User: The site on this DUF488 family protein from Parabacteroides is a largely helical stretch of aromatic and oily side chains, with lysines nearby. How does a minibinder cover such a surface while accommodating the charges around it?

The target is: MAKIPFLKKGSTISLFLLFYHKMRLLMVKILLKRIYEEPSEADGYRILLDRLWPRGLKKEDAKFDEWRKDITPSKELRQWFHEDKDRHWEVFQGRYGMEIKQNPDFIPFLREIEKHPVVTFLTAAKDVQHSHLPILKEVIEDFEKNKS

The starting binder is: MSEKARKMLEKIDEYEEAVRERVKDPERRRAYLELIEGMRRAVRNGDDEELRKYLDEAKELIKSQ

Advisor: Each trial probes that by altering the best design so far and is judged against it. All structures and binding changes here come from a computational model, not from measurement.

User: What do Leu51Ile and Ile62Leu do together in the binder's third helix?

Advisor: They are predicted to be tolerated, with no gain, so the starting design stays. Position 51 keeps the target's Met27 but loses Met23, while position 62 still meets Ile13 and Phe16. Both remain oily and similar in size, which probably limits the disturbance.

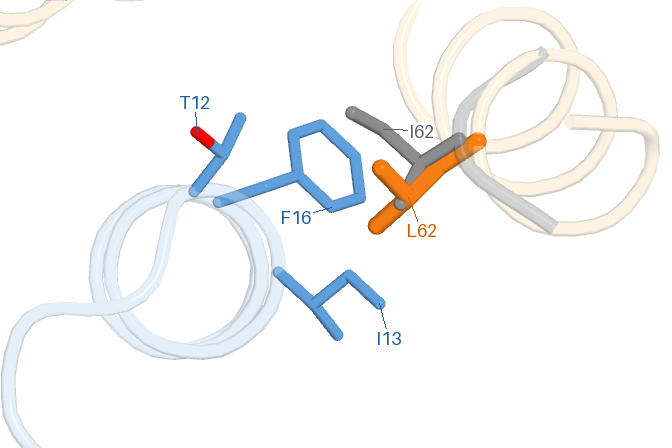
Ile62Leu beside target Thr12, Ile13 and Phe16, with the old side chain gray, the new one orange and target residues blue. These views use one predicted model apiece and draw its polar contacts as dashes; some don't hold up in repeat predictions, and the text doesn't count them.

User: And Leu51Asp with Ile62Val?

Advisor: That pair ranks far worse, and no reliable binding arrangement emerges. Aspartate would bring charge against the target's Met23 and Met27, and valine would offer Ile13 and Phe16 less surface. Either could contribute.

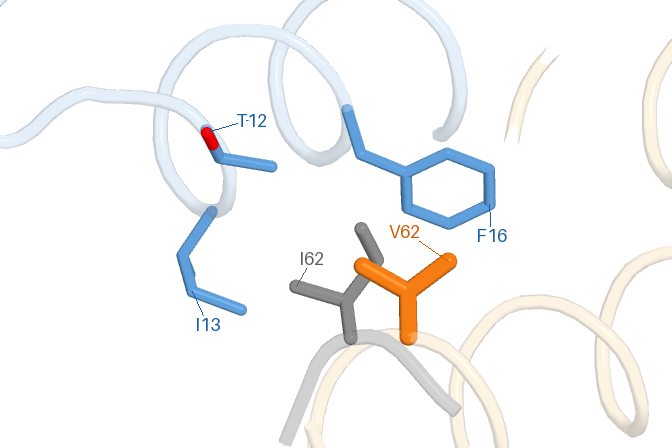
Ile62Val with target Thr12, Ile13 and Phe16.

User: What about Glu14Asp in the first helix?

Advisor: The predicted effect is neutral, so it is not kept. Glu14 lies against the target's Lys147, whereas Asp14 hydrogen-bonds to Tyr20 and forms a salt bridge with Arg24. The binder docks differently, so these are not simply added contacts.

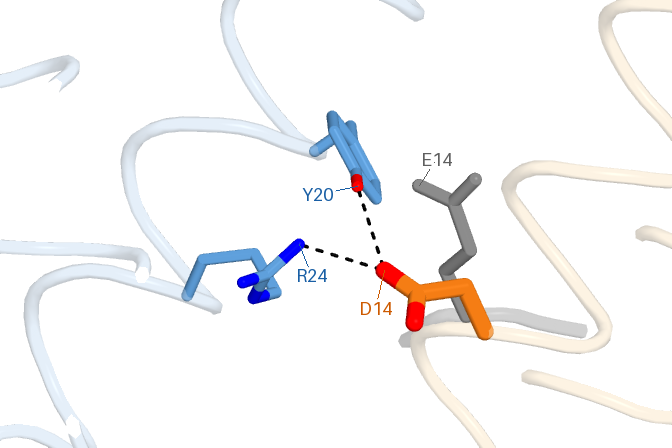
Glu14Asp near target Tyr20 and Arg24, with the designs superimposed.

User: How does Ile62Phe fare?

Advisor: It ranks worse, and the binder's placement becomes uncertain. Isoleucine fits against the target's Ile13 and Phe16, where a rigid ring may be too bulky.

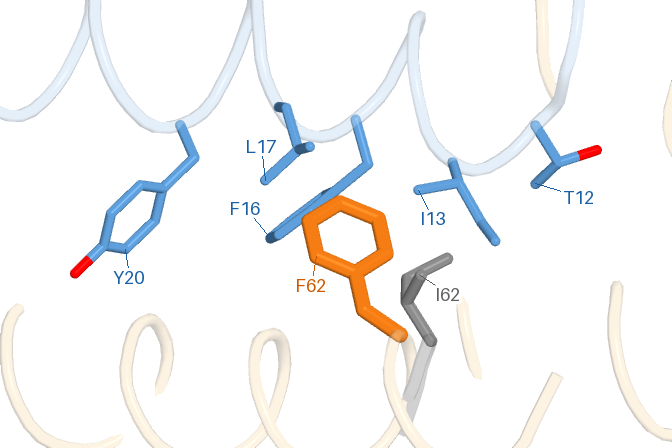
Ile62Phe near target Ile13, Phe16 and Tyr20, with the designs superimposed.

User: What happens with Ala18Leu?

Advisor: It ranks about the same and is left behind. Ala18 only grazes the target's Leu15, while Leu18 rests against Arg24 in a different docking arrangement. That says little about whether leucine fits the original one.

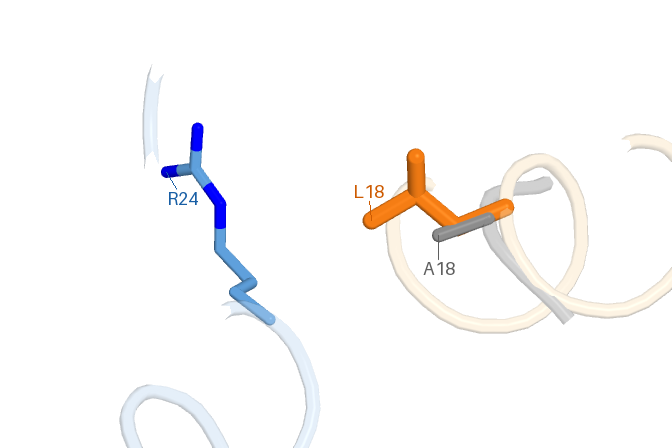
Ala18Leu beside target Arg24, with the designs superimposed.

User: And Ala58Glu in the third helix?

Advisor: This is predicted to be severely damaging, leaving no convincing complex. Ala58 sits against the target's Phe16. Glutamate probably needs more room, and burying its charge there would cost it favorable interactions with water.

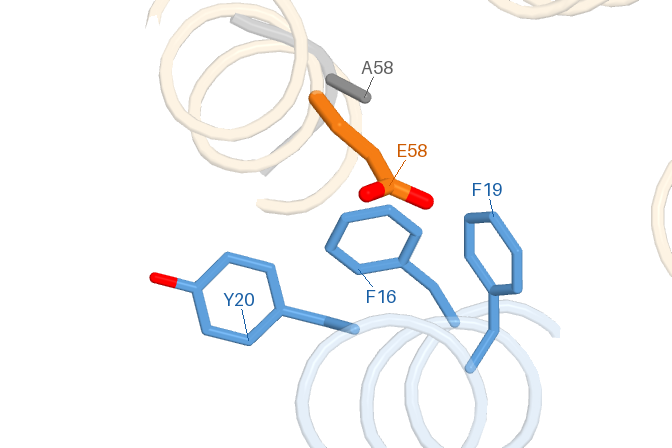
Ala58Glu near target Phe16, Phe19 and Tyr20, with the designs superimposed.

User: What of Leu51Asp with Lys59Arg?

Advisor: The predicted effect is strongly negative, again without a reliable arrangement. Lys59 lies along the target's Phe16 and Tyr20, and arginine preserves its charge. Suspicion falls on Asp51 facing the methionines, since both pairs containing it fare badly, but it is never tested alone.

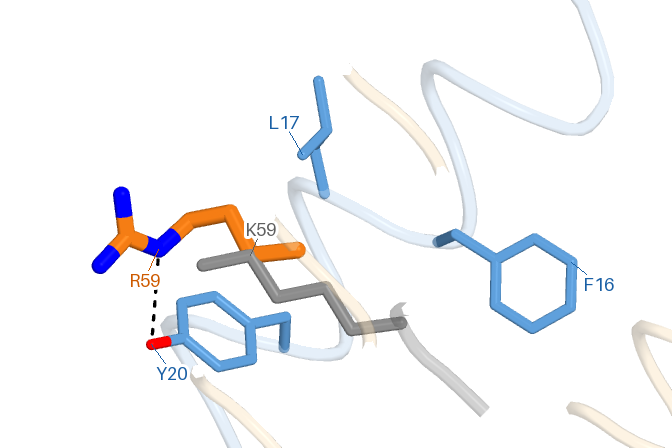
Lys59Arg with target Phe16, Leu17 and Tyr20.

User: What does Arg52Val do?

Advisor: The ranking hardly moves, and the starting design stays. Valine makes fuller contact with the target's Met27 than arginine does. However, binder Lys11 loses target Met23, and binder Arg22 loses its hydrogen bond to target Gly10, perhaps offsetting the gain.

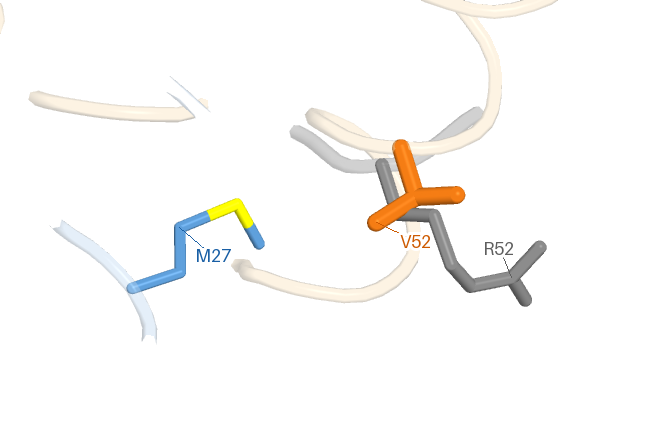
Arg52Val beside target Met27.

User: And Arg22Lys together with Leu55Arg?

Advisor: They rank far worse, with no trustworthy placement. In the starting design, Arg22 bonds to the target's Gly10 backbone and touches Leu15, while Leu55 nestles among Phe19, Tyr20 and Met23. Charge in that oily patch is a plausible cause, though the pair cannot be separated.

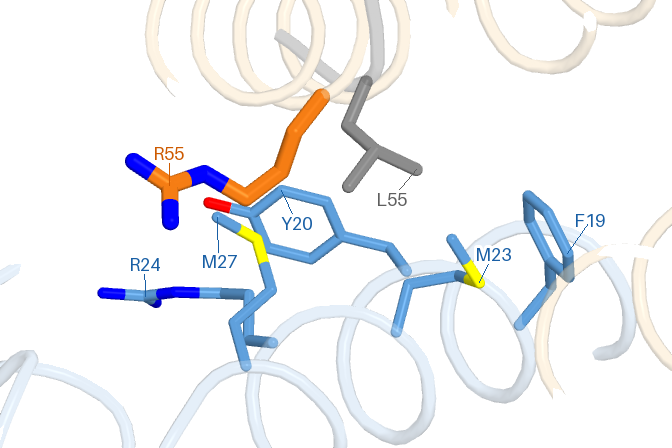
Leu55Arg with target Phe19, Tyr20 and Met23.

User: How about Leu55Tyr alone?

Advisor: It is predicted to be highly damaging, and the complex is no longer well defined. The space leucine fills among the target's Phe19, Tyr20 and Met23 may not admit a long, flat ring with a hydroxyl.

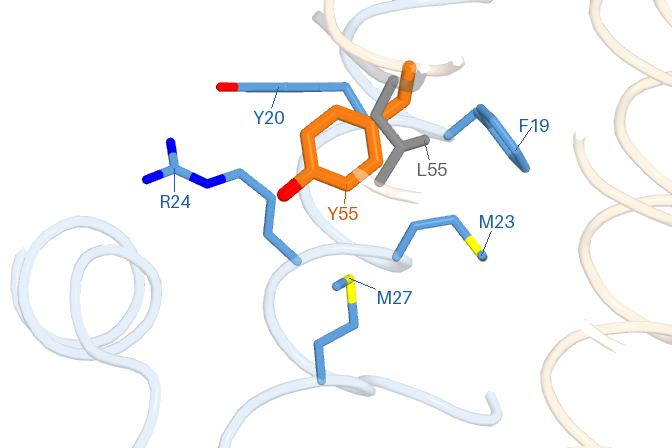
Leu55Tyr with target Phe19, Tyr20 and Met23.

User: What happens with Lys11Trp in the first helix?

Advisor: It ranks far better and becomes the best design so far. Lysine touches the target's Phe19, Met23 and Lys145 and bonds to the backbone from Glu144 to Asn146, but sits near the like-charged Lys22. Tryptophan keeps Phe19, Met23 and the Glu144 bond, and lies against Phe6, Lys22, Asn146 and Lys147. Trading repulsion for a broad ring surface probably explains the gain. Binder Lys4 and Lys7 also gain hydrogen bonds to the target backbone at Val28 and Lys145, respectively.

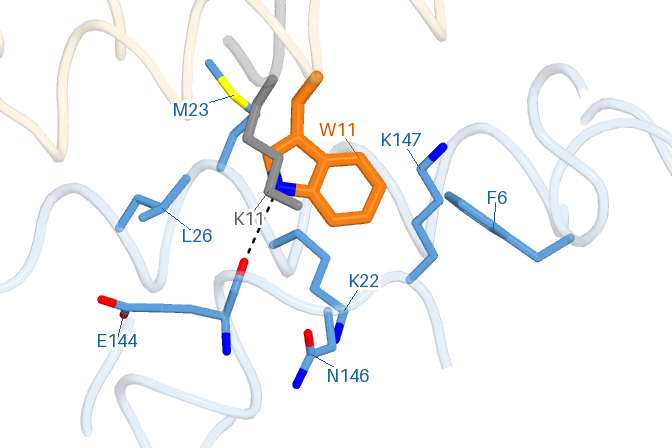
Lys11Trp with target Phe6, Lys22, Met23 and Glu144.

User: From there, what do Trp11Tyr and Glu17Gln do?

Advisor: The predicted effect is neutral, so Trp11 stays. Tyrosine retains the target's Phe19, Lys22, Met23 and the Glu144 bond, adding Leu26 but giving up Phe6, Asn146 and Lys147. Gln17 loses glutamate's salt bridge to target Lys3, and binder Lys7 loses its backbone bond. Gains and losses may cancel.

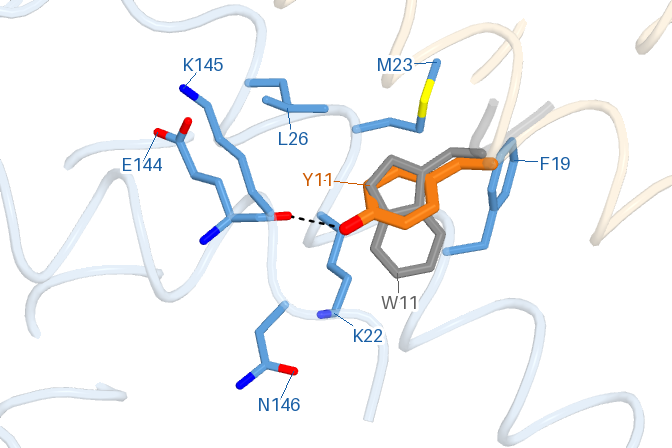
Trp11Tyr with target Phe19, Lys22, Met23 and Leu26.

User: And Lys59Ala?

Advisor: It is predicted to be tolerated but brings no advantage, so it is not kept. Alanine still touches the target's Phe16 but no longer reaches Tyr20. Elsewhere, binder Trp11 gains target Leu26, while binder Lys4 and Lys7 lose their backbone bonds. The long side chain at 59 seems dispensable.

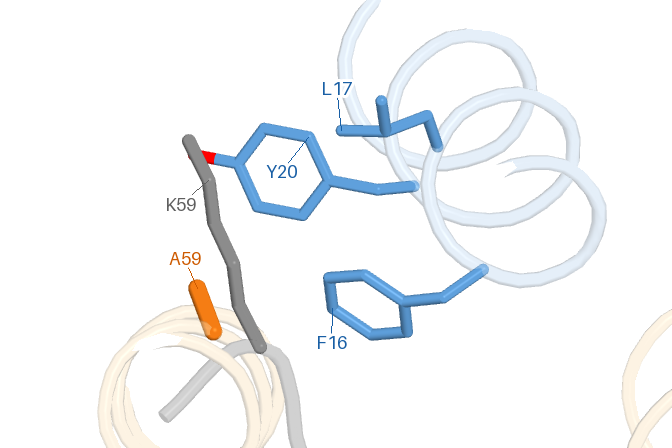
Lys59Ala with target Phe16, Leu17 and Tyr20.

User: What about Met8Gln with Leu55Met?

Advisor: The combination ranks worse. The more polar Gln8 keeps the target's Met23 and Leu26 but loses Met27, while Met55 retains leucine's partners. Binder Lys4 and Trp11 also lose backbone hydrogen bonds. Poorer coverage of the oily surface may be responsible, but neither replacement is isolated.

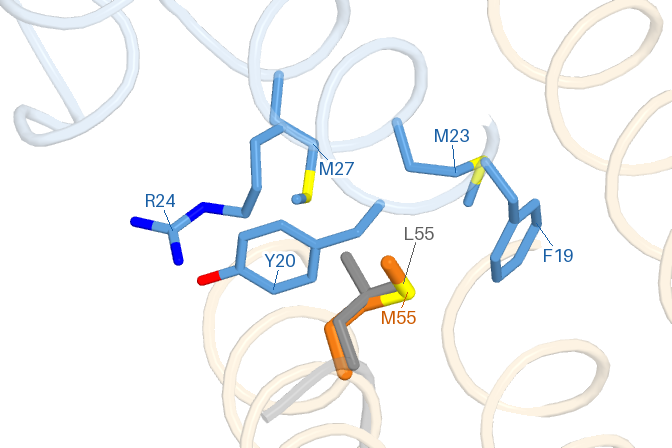
Leu55Met with target Phe19, Tyr20 and Met23.

User: How do Glu14Asp and Asp48Glu fare?

Advisor: They rank about level and are not carried forward. Either acid at 14 forms a salt bridge with the target's Lys147, while Glu48 only brushes the Met27 that Asp48 rests against. Both charges are preserved, which may be why little changes.

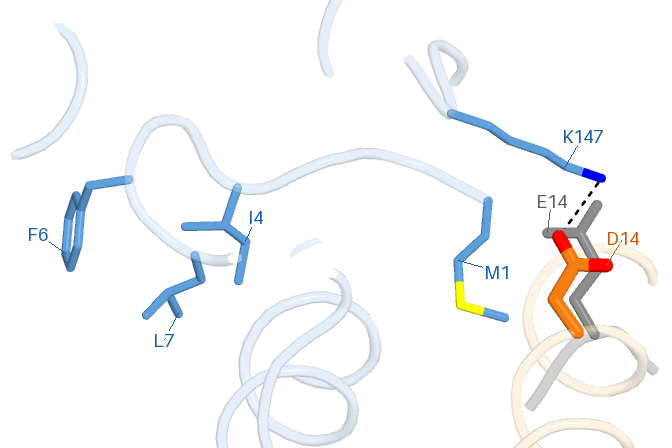
Glu14Asp with target Phe6, Leu7 and Lys147.

User: And Trp11Tyr with Gln65Glu, at the binder's C-terminus?

Advisor: The predicted effect is positive, making this the best design so far. Tyr11 covers the target's Phe19, Lys22, Met23 and Leu26, and bonds to the backbone of Lys145 as well as Glu144. Glu65 just grazes target Thr12, where glutamine has no stable contact, and binder Arg52 loses target Met27. Since tyrosine brings no gain when paired with Glu17Gln, the credit cannot go to either replacement alone.

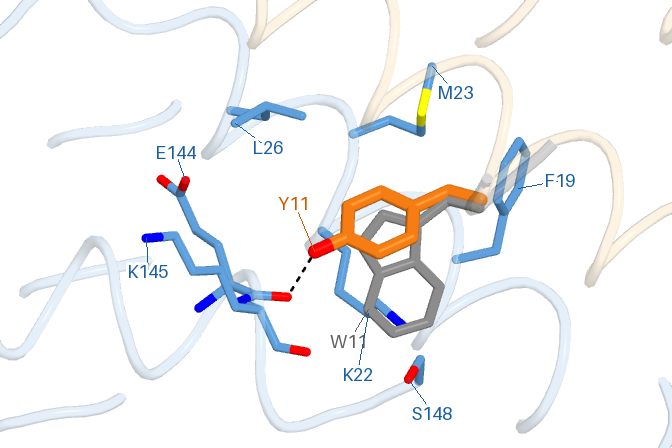
Trp11Tyr with target Phe19, Lys22, Glu144 and Lys145.

User: What does Ala18Leu do in this design?

Advisor: Here it ranks worse. Leucine makes fuller contact with the target's Leu15 than alanine does, but binder Arg22 loses its own contact with that residue. The neighbors may compete for space, a problem the different docking in the earlier trial could have avoided.

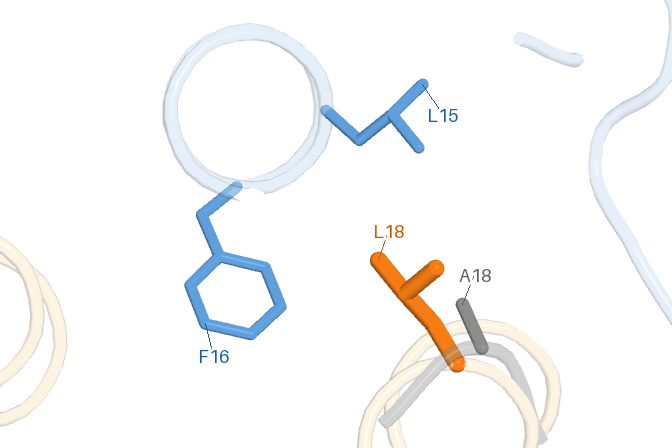
Ala18Leu with target Leu15 and Phe16.

User: What about Tyr15Ile, also in the first helix?

Advisor: It is predicted to be advantageous and becomes the best design so far. Tyrosine touches the target's Phe16 and Phe19, and isoleucine keeps both while adding Leu15. A compact, branched side chain probably fits this oily patch more closely, with no hydroxyl to accommodate.

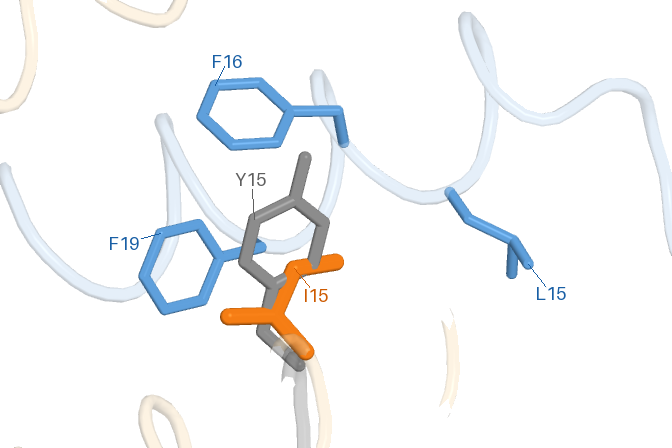
Tyr15Ile with target Leu15, Phe16 and Phe19.

User: And Leu55Asn?

Advisor: That ranks far worse, with no dependable binding arrangement. Asparagine is near leucine in size, but its amide would probably lack hydrogen-bond partners among the target's Phe19, Tyr20 and Met23. Together with the tyrosine result, this suggests that both shape and hydrophobicity matter here.

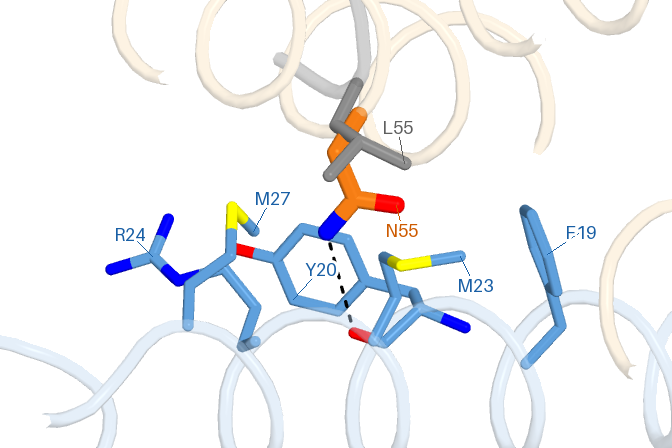
Leu55Asn with target Phe19, Tyr20 and Met23.

User: Which design comes out best overall?

Advisor: The one carrying Lys11Tyr, Tyr15Ile and Gln65Glu. It ranks far better than the start, and its interface is predicted with confidence.

Its sequence is: MSEKARKMLEYIDEIEEAVRERVKDPERRRAYLELIEGMRRAVRNGDDEELRKYLDEAKELIKSE

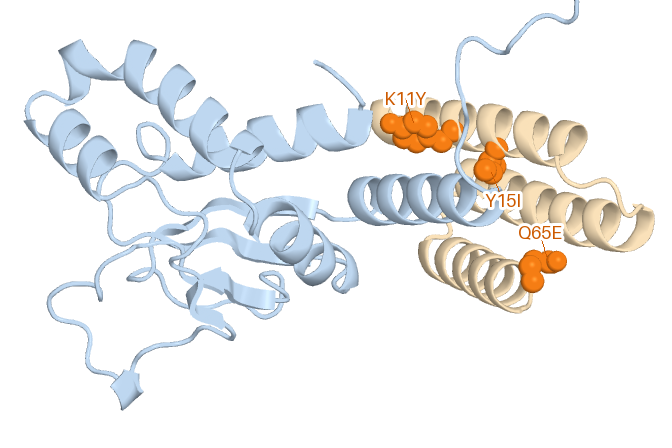
The final complex, with the target pale blue, the binder pale orange and side chains that differ from the start as orange spheres.

User: So what does this target want from a binder?

Advisor: The predictions favor close hydrophobic coverage of the target's helical face from Ile13 to Met27, by the binder's first and third helices. On the first, they favor an uncharged aromatic at 11 that lies against target Phe19, Lys22 and Met23 and bonds to the Glu144 backbone. They also favor isoleucine at 15 and a small residue at 18, with Met8 and Ile12 completing the oily surface.

On the third helix, they favor leucine at 55, alanine at 58, and leucine or isoleucine at 51 and 62. Polar contacts line the edges: binder Lys4, Lys7 and Arg22 bond to the target backbone, and binder Glu3 and Asp56 pair with target Lys145 and Arg24, respectively. Positions 14, 48, 52 and 59 appear more forgiving.

The predictions argue against lysine at 11, charge at 58 and probably at 51, polar or bulky side chains at 55, and phenylalanine at 62.